# Side-chain changes in a minibinder against a STAS/SEC14 domain protein

The starting design was a 65-residue minibinder with three helices, each lying against a STAS/SEC14 domain-containing protein from Flammeovirgaceae. All structures and effects on binding described here were computed, not measured.

Target sequence: MFDFYKSANISIQFYEENSLLRANWFPESEEMTEEVLKKELLYWANGIKQFLPTRLLVDSRQFIFTISPSMQIWMAENIYPFYTKNEVKKQAFLVSHDFIARISIMQGVQEVGSIITESQYFVLEKEAFSWLLKEVNHTS

Starting binder sequence: MEELTEEQKELRKALIEKYARESKELIEEKKAAGESEEEIEEIIELLSHMSILFYQGVDNKVKKQ

Modelled complex:
């Protein structure tokens, strides 16, 4: 395990045995500006470029920030291209149990990452790791 | 299953409605700036798929109230 980056808002580690880059959001993320969020996400993208992980794990359970539509467009222009260019295969999110219950009520919830990279969410970390470590198909 | 209070439901609704309103405004700005029909369609598709981070962020803010 390699500690790539840590700020007040996020920590990022690379697990070379699993080809896995992990982000952990902290509750201090509530105080971010969009400018700070962009900086944190650029460190995430740089970690993808540097370590070429096939697997991503994002612990979003403590993430407190309301992402705007303009921020979503910025992410699509500046962050998600690193996923495709560096052949990221799978992305898992850790989410709270209460969140799962609420999104099952909100029809139409879709992860924008699923458009770019196979993505799924989990309450239990063990289940997220199990899903991430399943073999991915090779494309020719 | 834990249910949201009426105040928490109203906050969640307001945050989601704000996002929808801002999305419409952003699309209109890009049309007025002369963005291509293809680019507008890509933006509409992108904005219709809210991220897990968006929903988790909204949920945590609502629960904190």
């Amino acid at each position: 395990m390699f500690d790539f980056y840590k700020s007040a808002n996020i920590s990022i580690q690379f697990y070379e045995e699993n080809s896995l880059l992990r982000a952990n959001w902290f509750p201090e993320s509530e105080e971010m500006t969009e400018e700070v969020l962009k900086k944190e996400l650029l460190y995430w993208a740089n970690g993808i470029k540097q370590f070429l992980p096939t697997r991503l794990l994002v612990d979003s359970r403590q993430f407190i920030f309301t992402i705007s539509p303009s921020m979503q467009i910025w992410m699509a222009e500046n962050i998600y291209p690193f996923y495709t260019k560096n052949e990221v295969k799978k992305q898992a999110f850790l989410v709270s149990h209460d969140f799962i219950a609420r999104i099952s009520i909100m029809q139409g919830v879709q992860e924008v990452g699923s458009i770019i990279t196979e993505s799924q969410y989990f309450v239990l970390e063990k289940e997220a790791f199990s899903w991430l470590l399943k073999e991915v198909n090779h494309t020719s | 299953m834990e249910e949201l209070t009426e105040e928490q439901k109203e906050l969640r609704k307001a945050l989601i409605e704000k996002y929808a309103r801002e999305s419409k405004e952003l699309i209109e700005e890009k049309k007025a700036a002369g963005e291509s029909e293809e680019e507008i369609e890509e933006i509409i598709e992108l904005l219709s798929h809210m991220s897990i981070l968006f929903y988790q962020g909204v949920d945590n803010k609502v629960k904190k109230q």

The binder's first two helices gathered around target Pro69 and Ile73. A loop then led into helix 3, which placed binder Leu53 against target Phe63 and Ile67, while binder Gln56 and Asn60 hydrogen-bonded to the target's backbone. Both ends of the binder came close to target Arg102.

Trial 1. The first change was Ile43 to Val in helix 2, where the isoleucine only grazed target Ile73. The variant was predicted to bind about as tightly as the starting design, which remained the working design. Valine grazed the same residue, suggesting that the missing methyl group had contributed little.

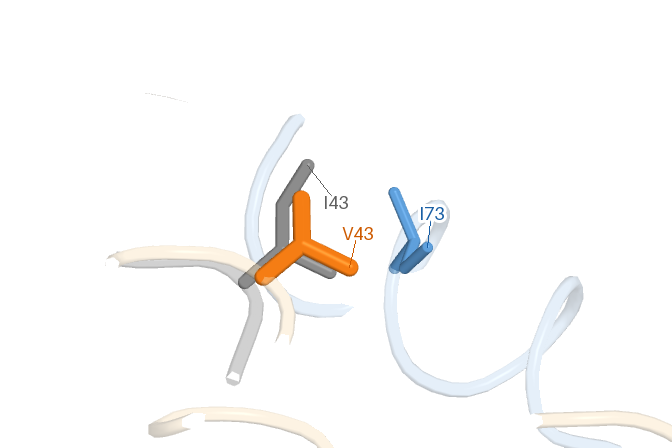
Binder Ile43 to Val beside target Ile73, with the old side chain in gray, the new one in orange and the target residue in blue. Each close-up shows one of several predicted models, with close polar atoms joined by dashes; some don't hold up in repeat predictions, and the text doesn't count them.

Trial 2. Met50, in the loop before helix 3 and in faint contact with target Gln72, was changed to Leu. The change was computed to be strongly affinity-lowering and was dropped. The variant could not be placed reliably on the target. Leucine branches where methionine is slender and flexible, which may not suit this loop, but so faint a contact does not explain so large a loss.

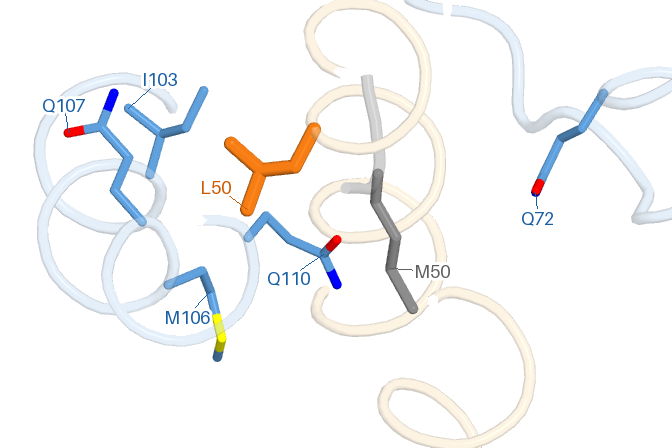
Binder Met50 to Leu, with target Gln72, Met106 and Gln110.

Trial 3. This trial combined Tyr19 to Trp in helix 1 with Gln56 to Ser and Lys61 to Phe in helix 3. Tyr19 had rested on target Ser68 and Pro69 and hydrogen-bonded to Gln72. Gln56 had touched target Ser60 and Phe99 and bonded to the Ser96 backbone, while binder Lys61 lay on target Ile64. The variant was predicted to engage the target far less tightly than the working design and was not kept. It sat in a different pose, with the tryptophan on target Val112, the phenylalanine on Ile115, and the serine against Tyr80 and Tyr83 and bonded to Gln91. Disturbing several contacts at once probably undid the original fit.

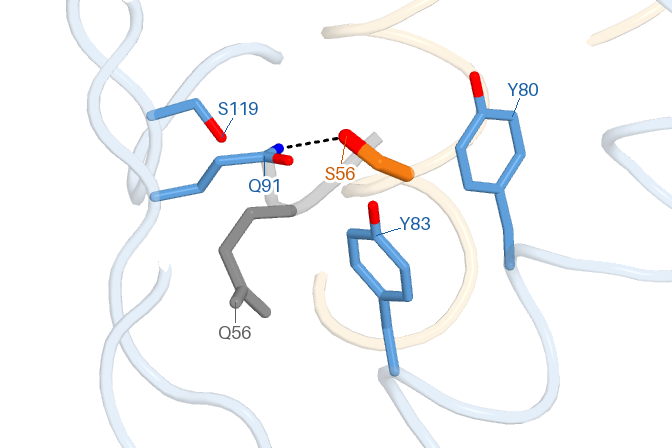
Binder Gln56 to Ser in an overlay of the two designs, with target Tyr80, Tyr83 and Gln91.

Trial 4. Glu2, in the binder's opening loop near the similarly negative target Asp98, was changed to Asn. The computed verdict was essentially unchanged binding, so Glu2 stayed. The neutral asparagine settled against Asp98, while binder Leu47 gained contact with target Ile73 and binder Asp59 lost its packing against target Arg102. The repulsion had apparently cost little.

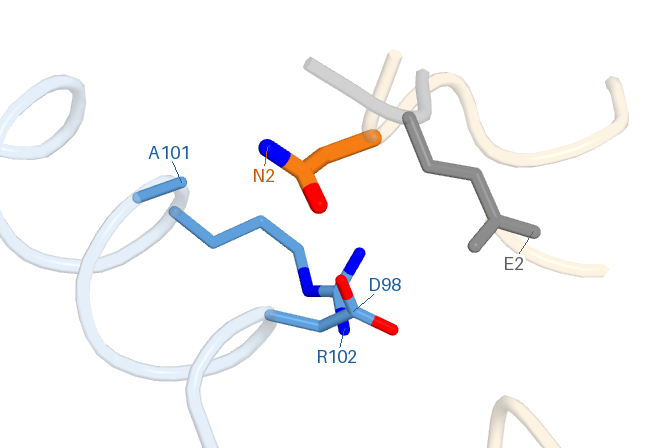
Binder Glu2 to Asn, with target Asp98, Ala101 and Arg102.

Trial 5. Glu2 to Lys reversed the charge of the same residue beside target Asp98. The predicted outcome was no real change in affinity, and the working design stood. Lysine formed no salt bridge with Asp98 and only brushed target Arg102. Negative, neutral and positive side chains thus fared alike, perhaps because this end of the chain is loosely held.

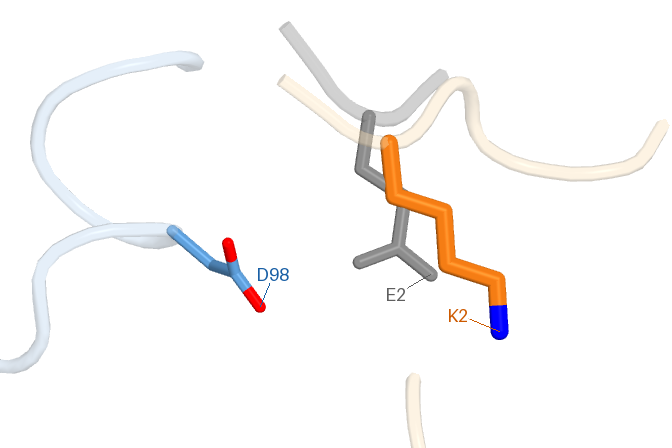
Binder Glu2 to Lys, with target Asp98.

Trial 6. Met50 to Glu put a charge on the loop residue that skimmed target Gln72. This variant was expected to bind about as tightly as the working design and was not adopted. Glutamate skimmed Gln72 too. Binder Ser51 gained a hydrogen bond to that target residue as binder Tyr19 lost one. Tolerance of a charge suggests that methionine was not serving as a hydrophobic anchor.

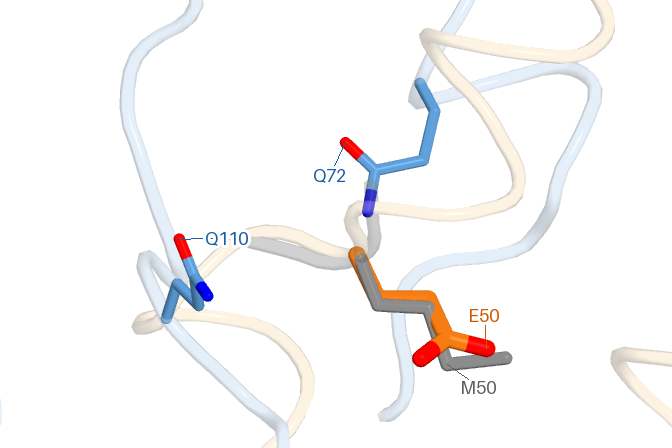
Binder Met50 to Glu, with target Gln72 and Gln110.

Trial 7. Leu46 to Val in helix 2 came with Gly57 to Ile in helix 3. The leucine had leaned on target Ile73 and Ala76, and the glycine had lightly met target Phe63, Ile64 and Phe65. The pair was modelled as sharply affinity-lowering and was discarded. No dependable pose emerged. Valine has less reach than leucine, and isoleucine may crowd a spot where glycine let the helix approach closely, but either change could have been responsible.

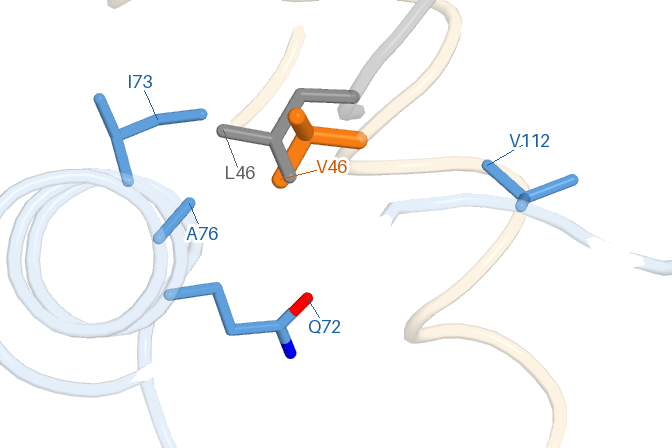
Binder Leu46 to Val, with target Gln72, Ile73 and Ala76.

Trial 8. The changes were Leu4 to Glu in the opening loop, Glu7 to Ala in helix 1 and Ser51 to Pro just before helix 3. The leucine had lain against target Arg102, the glutamate had no lasting contact, and the serine had grazed target Gln72 and Gln110. The binder bearing all three was predicted to engage the target more tightly, and it became the working design. Glu4 kept the packing against target Arg102 and added a salt bridge, while Pro51 pressed on target Gln72. Charge pairing and a stiffer loop are both plausible causes, though neither was tested alone.

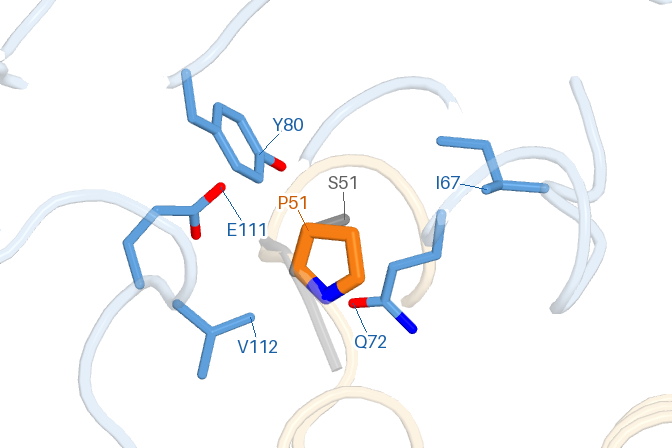
Binder Ser51 to Pro, with target Ile67, Gln72 and Glu111.

Trial 9. Arg12 to Tyr in helix 1 was joined by Leu53 to Ala and Asn60 to Thr in helix 3. The arginine had sat near the like-charged target Arg102, the leucine had covered target Phe63 and Ile67, and the asparagine had bonded to the backbone of target Arg61 and Phe63. The predicted verdict was greatly reduced binding, and none was kept. The pose shifted. Tyr12 hydrogen-bonded to target Arg102 and touched Met106, but the alanine only brushed target Phe99 and the threonine found no steady partner. The losses along helix 3 probably outweighed anything the tyrosine added.

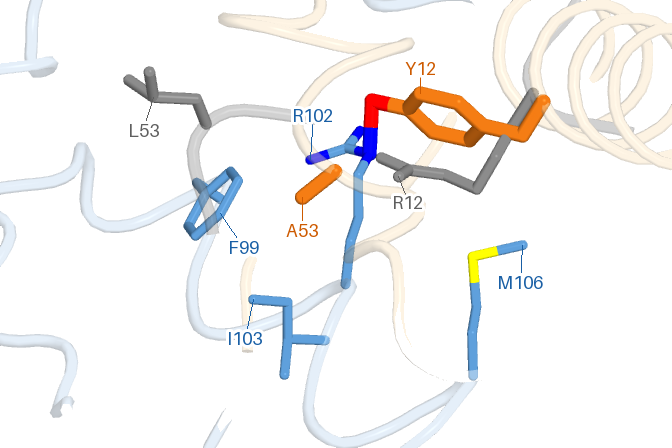
Binder Leu53 to Ala and Arg12 to Tyr in an overlay of the two designs, with target Phe99, Arg102 and Met106.

Trial 10. Lys31 to Arg altered a helix 1 residue with no regular target contact, and Asp59 to Glu lengthened a helix 3 residue salt-bridged to target Arg102. The predicted outcome was a gain of affinity, and both changes entered the working design. Arg31 still had no steady partner, and Glu59 lay against target Arg102 without the salt bridge. The longer side chain may fit better there, but the contacts do not clearly explain the gain or assign it to either change.

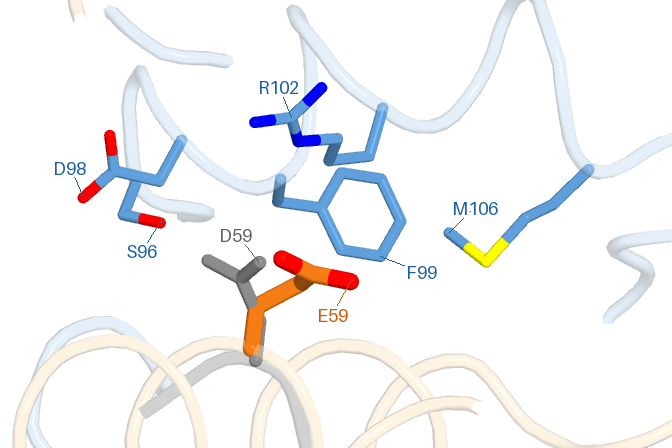
Binder Asp59 to Glu, with target Asp98, Phe99 and Arg102.

Trial 11. Tyr19 to Leu and Leu26 to Phe both fell in helix 1. The tyrosine had touched target Ser68 and Pro69 and bonded to Gln72, and the leucine had covered target Pro69, Ser70 and Ile73. The variant was predicted to bind far less tightly than the working design and was set aside. Phe26 kept the same partners, but Leu19 reached only target Pro69, and binder Leu46 lost a backbone hydrogen bond to target Gln72. Less coverage at position 19, more bulk at 26, or both may have unsettled the helices.

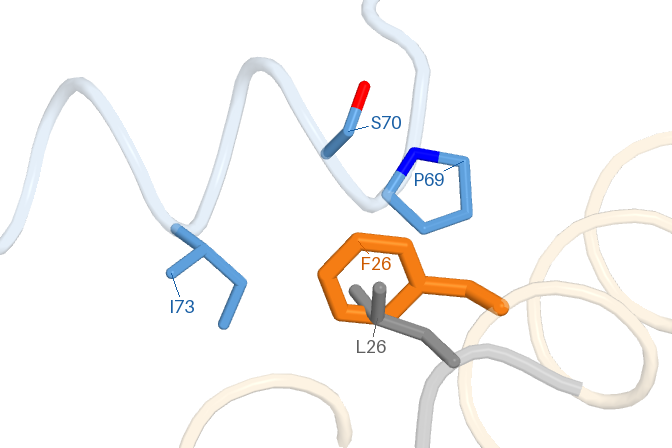
Binder Leu26 to Phe, with target Pro69, Ser70 and Ile73.

Trial 12. Tyr19 to Leu, at the same site by target Pro69, was now paired with Ile52 to Leu in helix 3. The isoleucine had nestled among target Phe93, Phe99 and Tyr121. The combination was computed to be severely affinity-lowering and was dropped. The binder had no convincing placement. Those aromatic rings may prefer isoleucine's shape, although the change at position 19, shared with the previous trial, could have been enough.

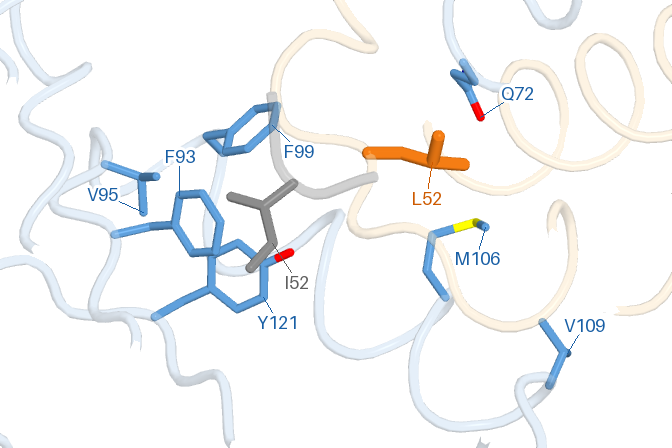
Binder Ile52 to Leu, with target Phe93, Phe99 and Tyr121.

Trial 13. Next came Arg12 to Ile, Leu53 to Lys and Asn60 to Gly. On the target, the arginine had touched Arg102, the leucine had covered Phe63 and Ile67, and the asparagine had bonded to the backbone of Arg61 and Phe63. This binder was expected to engage the target far less tightly than the working design, which was retained. Its pose was too uncertain to read. Lysine would bring a charge onto a hydrophobic patch, and glycine has no side chain to hydrogen-bond with, so either is a plausible cause.

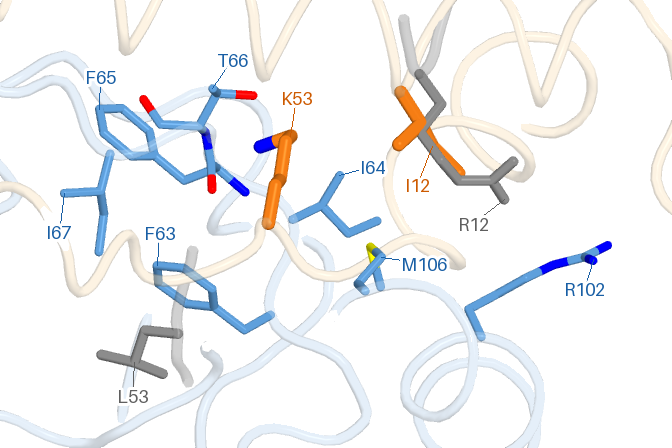
Binder Leu53 to Lys and Arg12 to Ile laid onto the earlier design's pose, with target Phe63, Ile67 and Arg102.

Trial 14. Leu47 to Ala shortened a helix 2 residue lying on target Pro69, Gln72 and Ile73, while Glu59 to Gln neutralized one touching target Arg102. The modelled verdict was much reduced binding, and neither was carried forward. Ala47 only skimmed target Gln72 and Ile73, and binder Leu46 lost its hold on both. Gln59 moved to target Asp98 and Phe99. Helix 2 may need Leu47 to stay seated, though the lost charge could also have mattered.

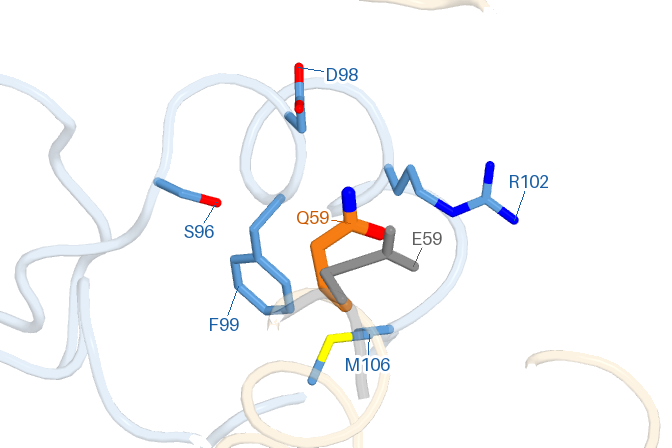
Binder Glu59 to Gln, with target Asp98, Phe99 and Arg102.

Trial 15. Helix 3 received Gln56 to Leu and Glu59 to Tyr. The glutamine had touched target Ser60, Arg61 and Phe99 and bonded to both the backbone and side chain of Ser96, while the glutamate lay on target Arg102. The predicted outcome was a large loss of affinity, so the working design stood. Leucine met target Val95 and Phe99, and tyrosine spread over target Asp98, Phe99 and Arg102. Leucine's side chain cannot hydrogen-bond, and the new packing may have been a poor substitute for the polar contacts.

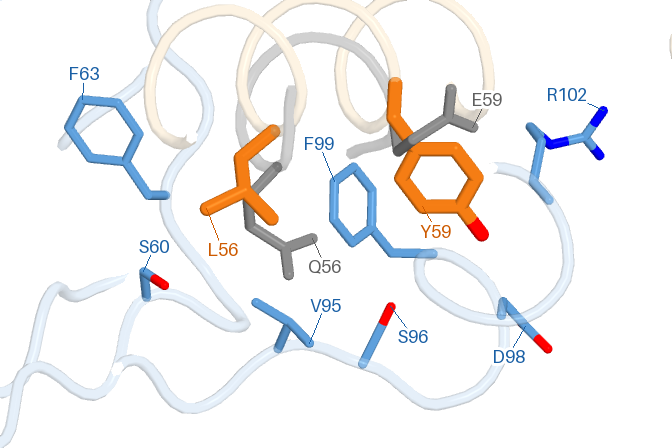
Binder Gln56 to Leu and Glu59 to Tyr, with target Val95, Ser96, Phe99 and Arg102.

Trial 16. Met50 to Pro changed the loop residue that now lightly touched target Gln72, Gly108, Val109 and Gln110. The variant was predicted to bind more tightly than the working design and took its place. Pro50 itself hardly met the target, but binder His49 gained contact with target Val112, and binder Pro51 with target Ile67. Proline restricts the backbone and may have held its neighbours in useful positions. An effect on loop shape would also fit the earlier trials, in which hydrophobic leucine fared much worse than charged glutamate.

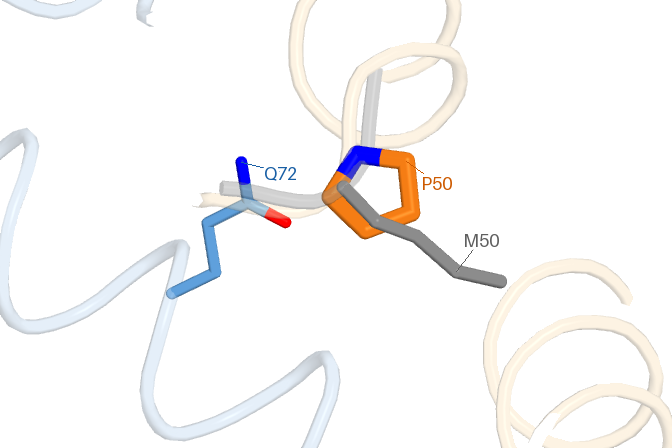
Binder Met50 to Pro, with target Gln72.

Trial 17. Tyr19 to Phe removed the hydroxyl from a residue that lay across target Ile67, Ser68 and Pro69 and bonded to Gln72. The change was computed to be roughly affinity-preserving, and Tyr19 stayed. Phenylalanine kept the packing without the hydrogen bond, suggesting that the ring mattered more than the hydroxyl. The losses with Leu and Trp would fit a preference for this size of ring, although both came with other changes.

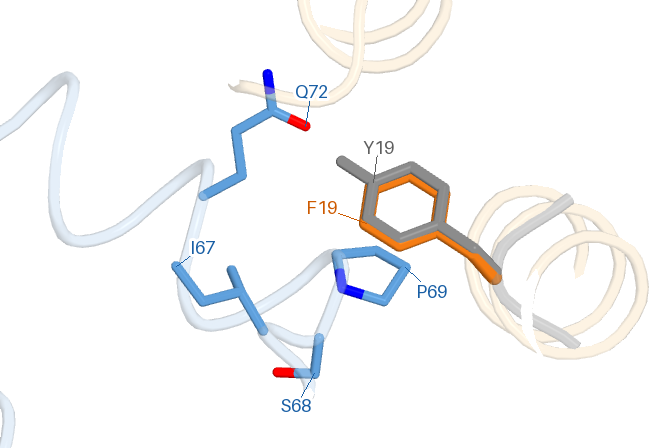
Binder Tyr19 to Phe, with target Ile67, Ser68, Pro69 and Gln72.

Trial 18. Lys63, near the end of helix 3 and by now salt-bridged to target Asp98, was changed to Leu. The resulting binder was predicted to engage the target about as tightly as the working design, which kept its lysine. Leucine simply rested against Asp98. The salt bridge was probably worth little, as is common for ion pairs exposed to water.

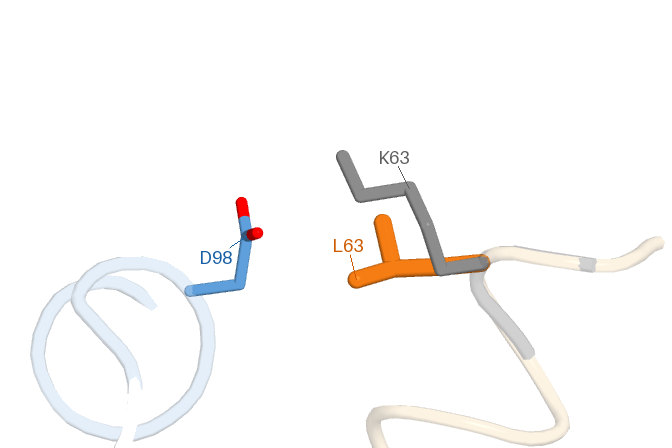
Binder Lys63 to Leu, with target Asp98.

Trial 19. Leu46 to Phe was combined with Gln56 to Asp. The leucine had fitted against target Gln72, Ile73 and Ala76, and the glutamine had hydrogen-bonded to target Ser96. The computed verdict was greatly reduced binding, and both changes were dropped. No trustworthy pose was found. Phenylalanine may have been too bulky, or aspartate too short and unable to donate hydrogen bonds, but the two effects could not be separated.

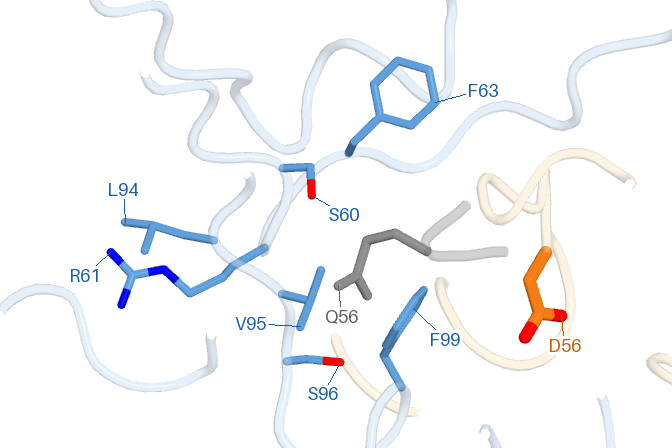
Binder Gln56 to Asp laid onto the earlier design's pose, with target Ser60, Arg61, Ser96 and Phe99.

The best design overall was the one from trial 16, carrying Leu4 to Glu, Glu7 to Ala, Lys31 to Arg, Met50 to Pro, Ser51 to Pro and Asp59 to Glu. It was predicted to bind far better than the starting design, with a confidently modelled interface.

Final binder sequence: MEEETEAQKELRKALIEKYARESKELIEEKRAAGESEEEIEEIIELLSHPPILFYQGVENKVKKQ

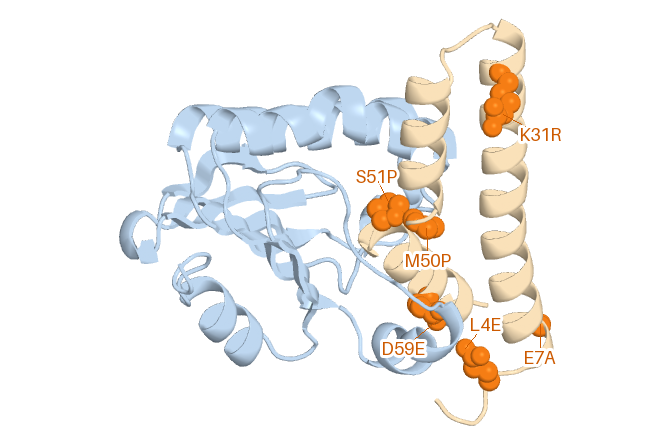
The whole final complex, with the target in pale blue, the binder in pale orange and the side chains that differ from the start as orange spheres.

For this target, the predictions favored closely fitted hydrophobic side chains around its Pro69 and Ile73: Tyr or Phe at binder position 19 and leucines at 26, 46 and 47. In helix 3 they favored Ile52 among the target's aromatic rings, Leu53 on target Phe63 and Ile67, and the amides of binder Gln56 and Asn60 bonded to the target's backbone. Most of these preferences were inferred from contacts and combined changes, so their individual weights remain uncertain.

The predictions also favored prolines at binder positions 50 and 51 and glutamates at 4 and 59 beside target Arg102, although only Pro50 showed its benefit in a single change. Binder positions 2, 43 and 63 tolerated what was tried. The predictions argued against Leu at 50 and against combinations that resized the interface leucines, put a charge at 53 or bulk at 57, or gave up the amides at 56 and 60.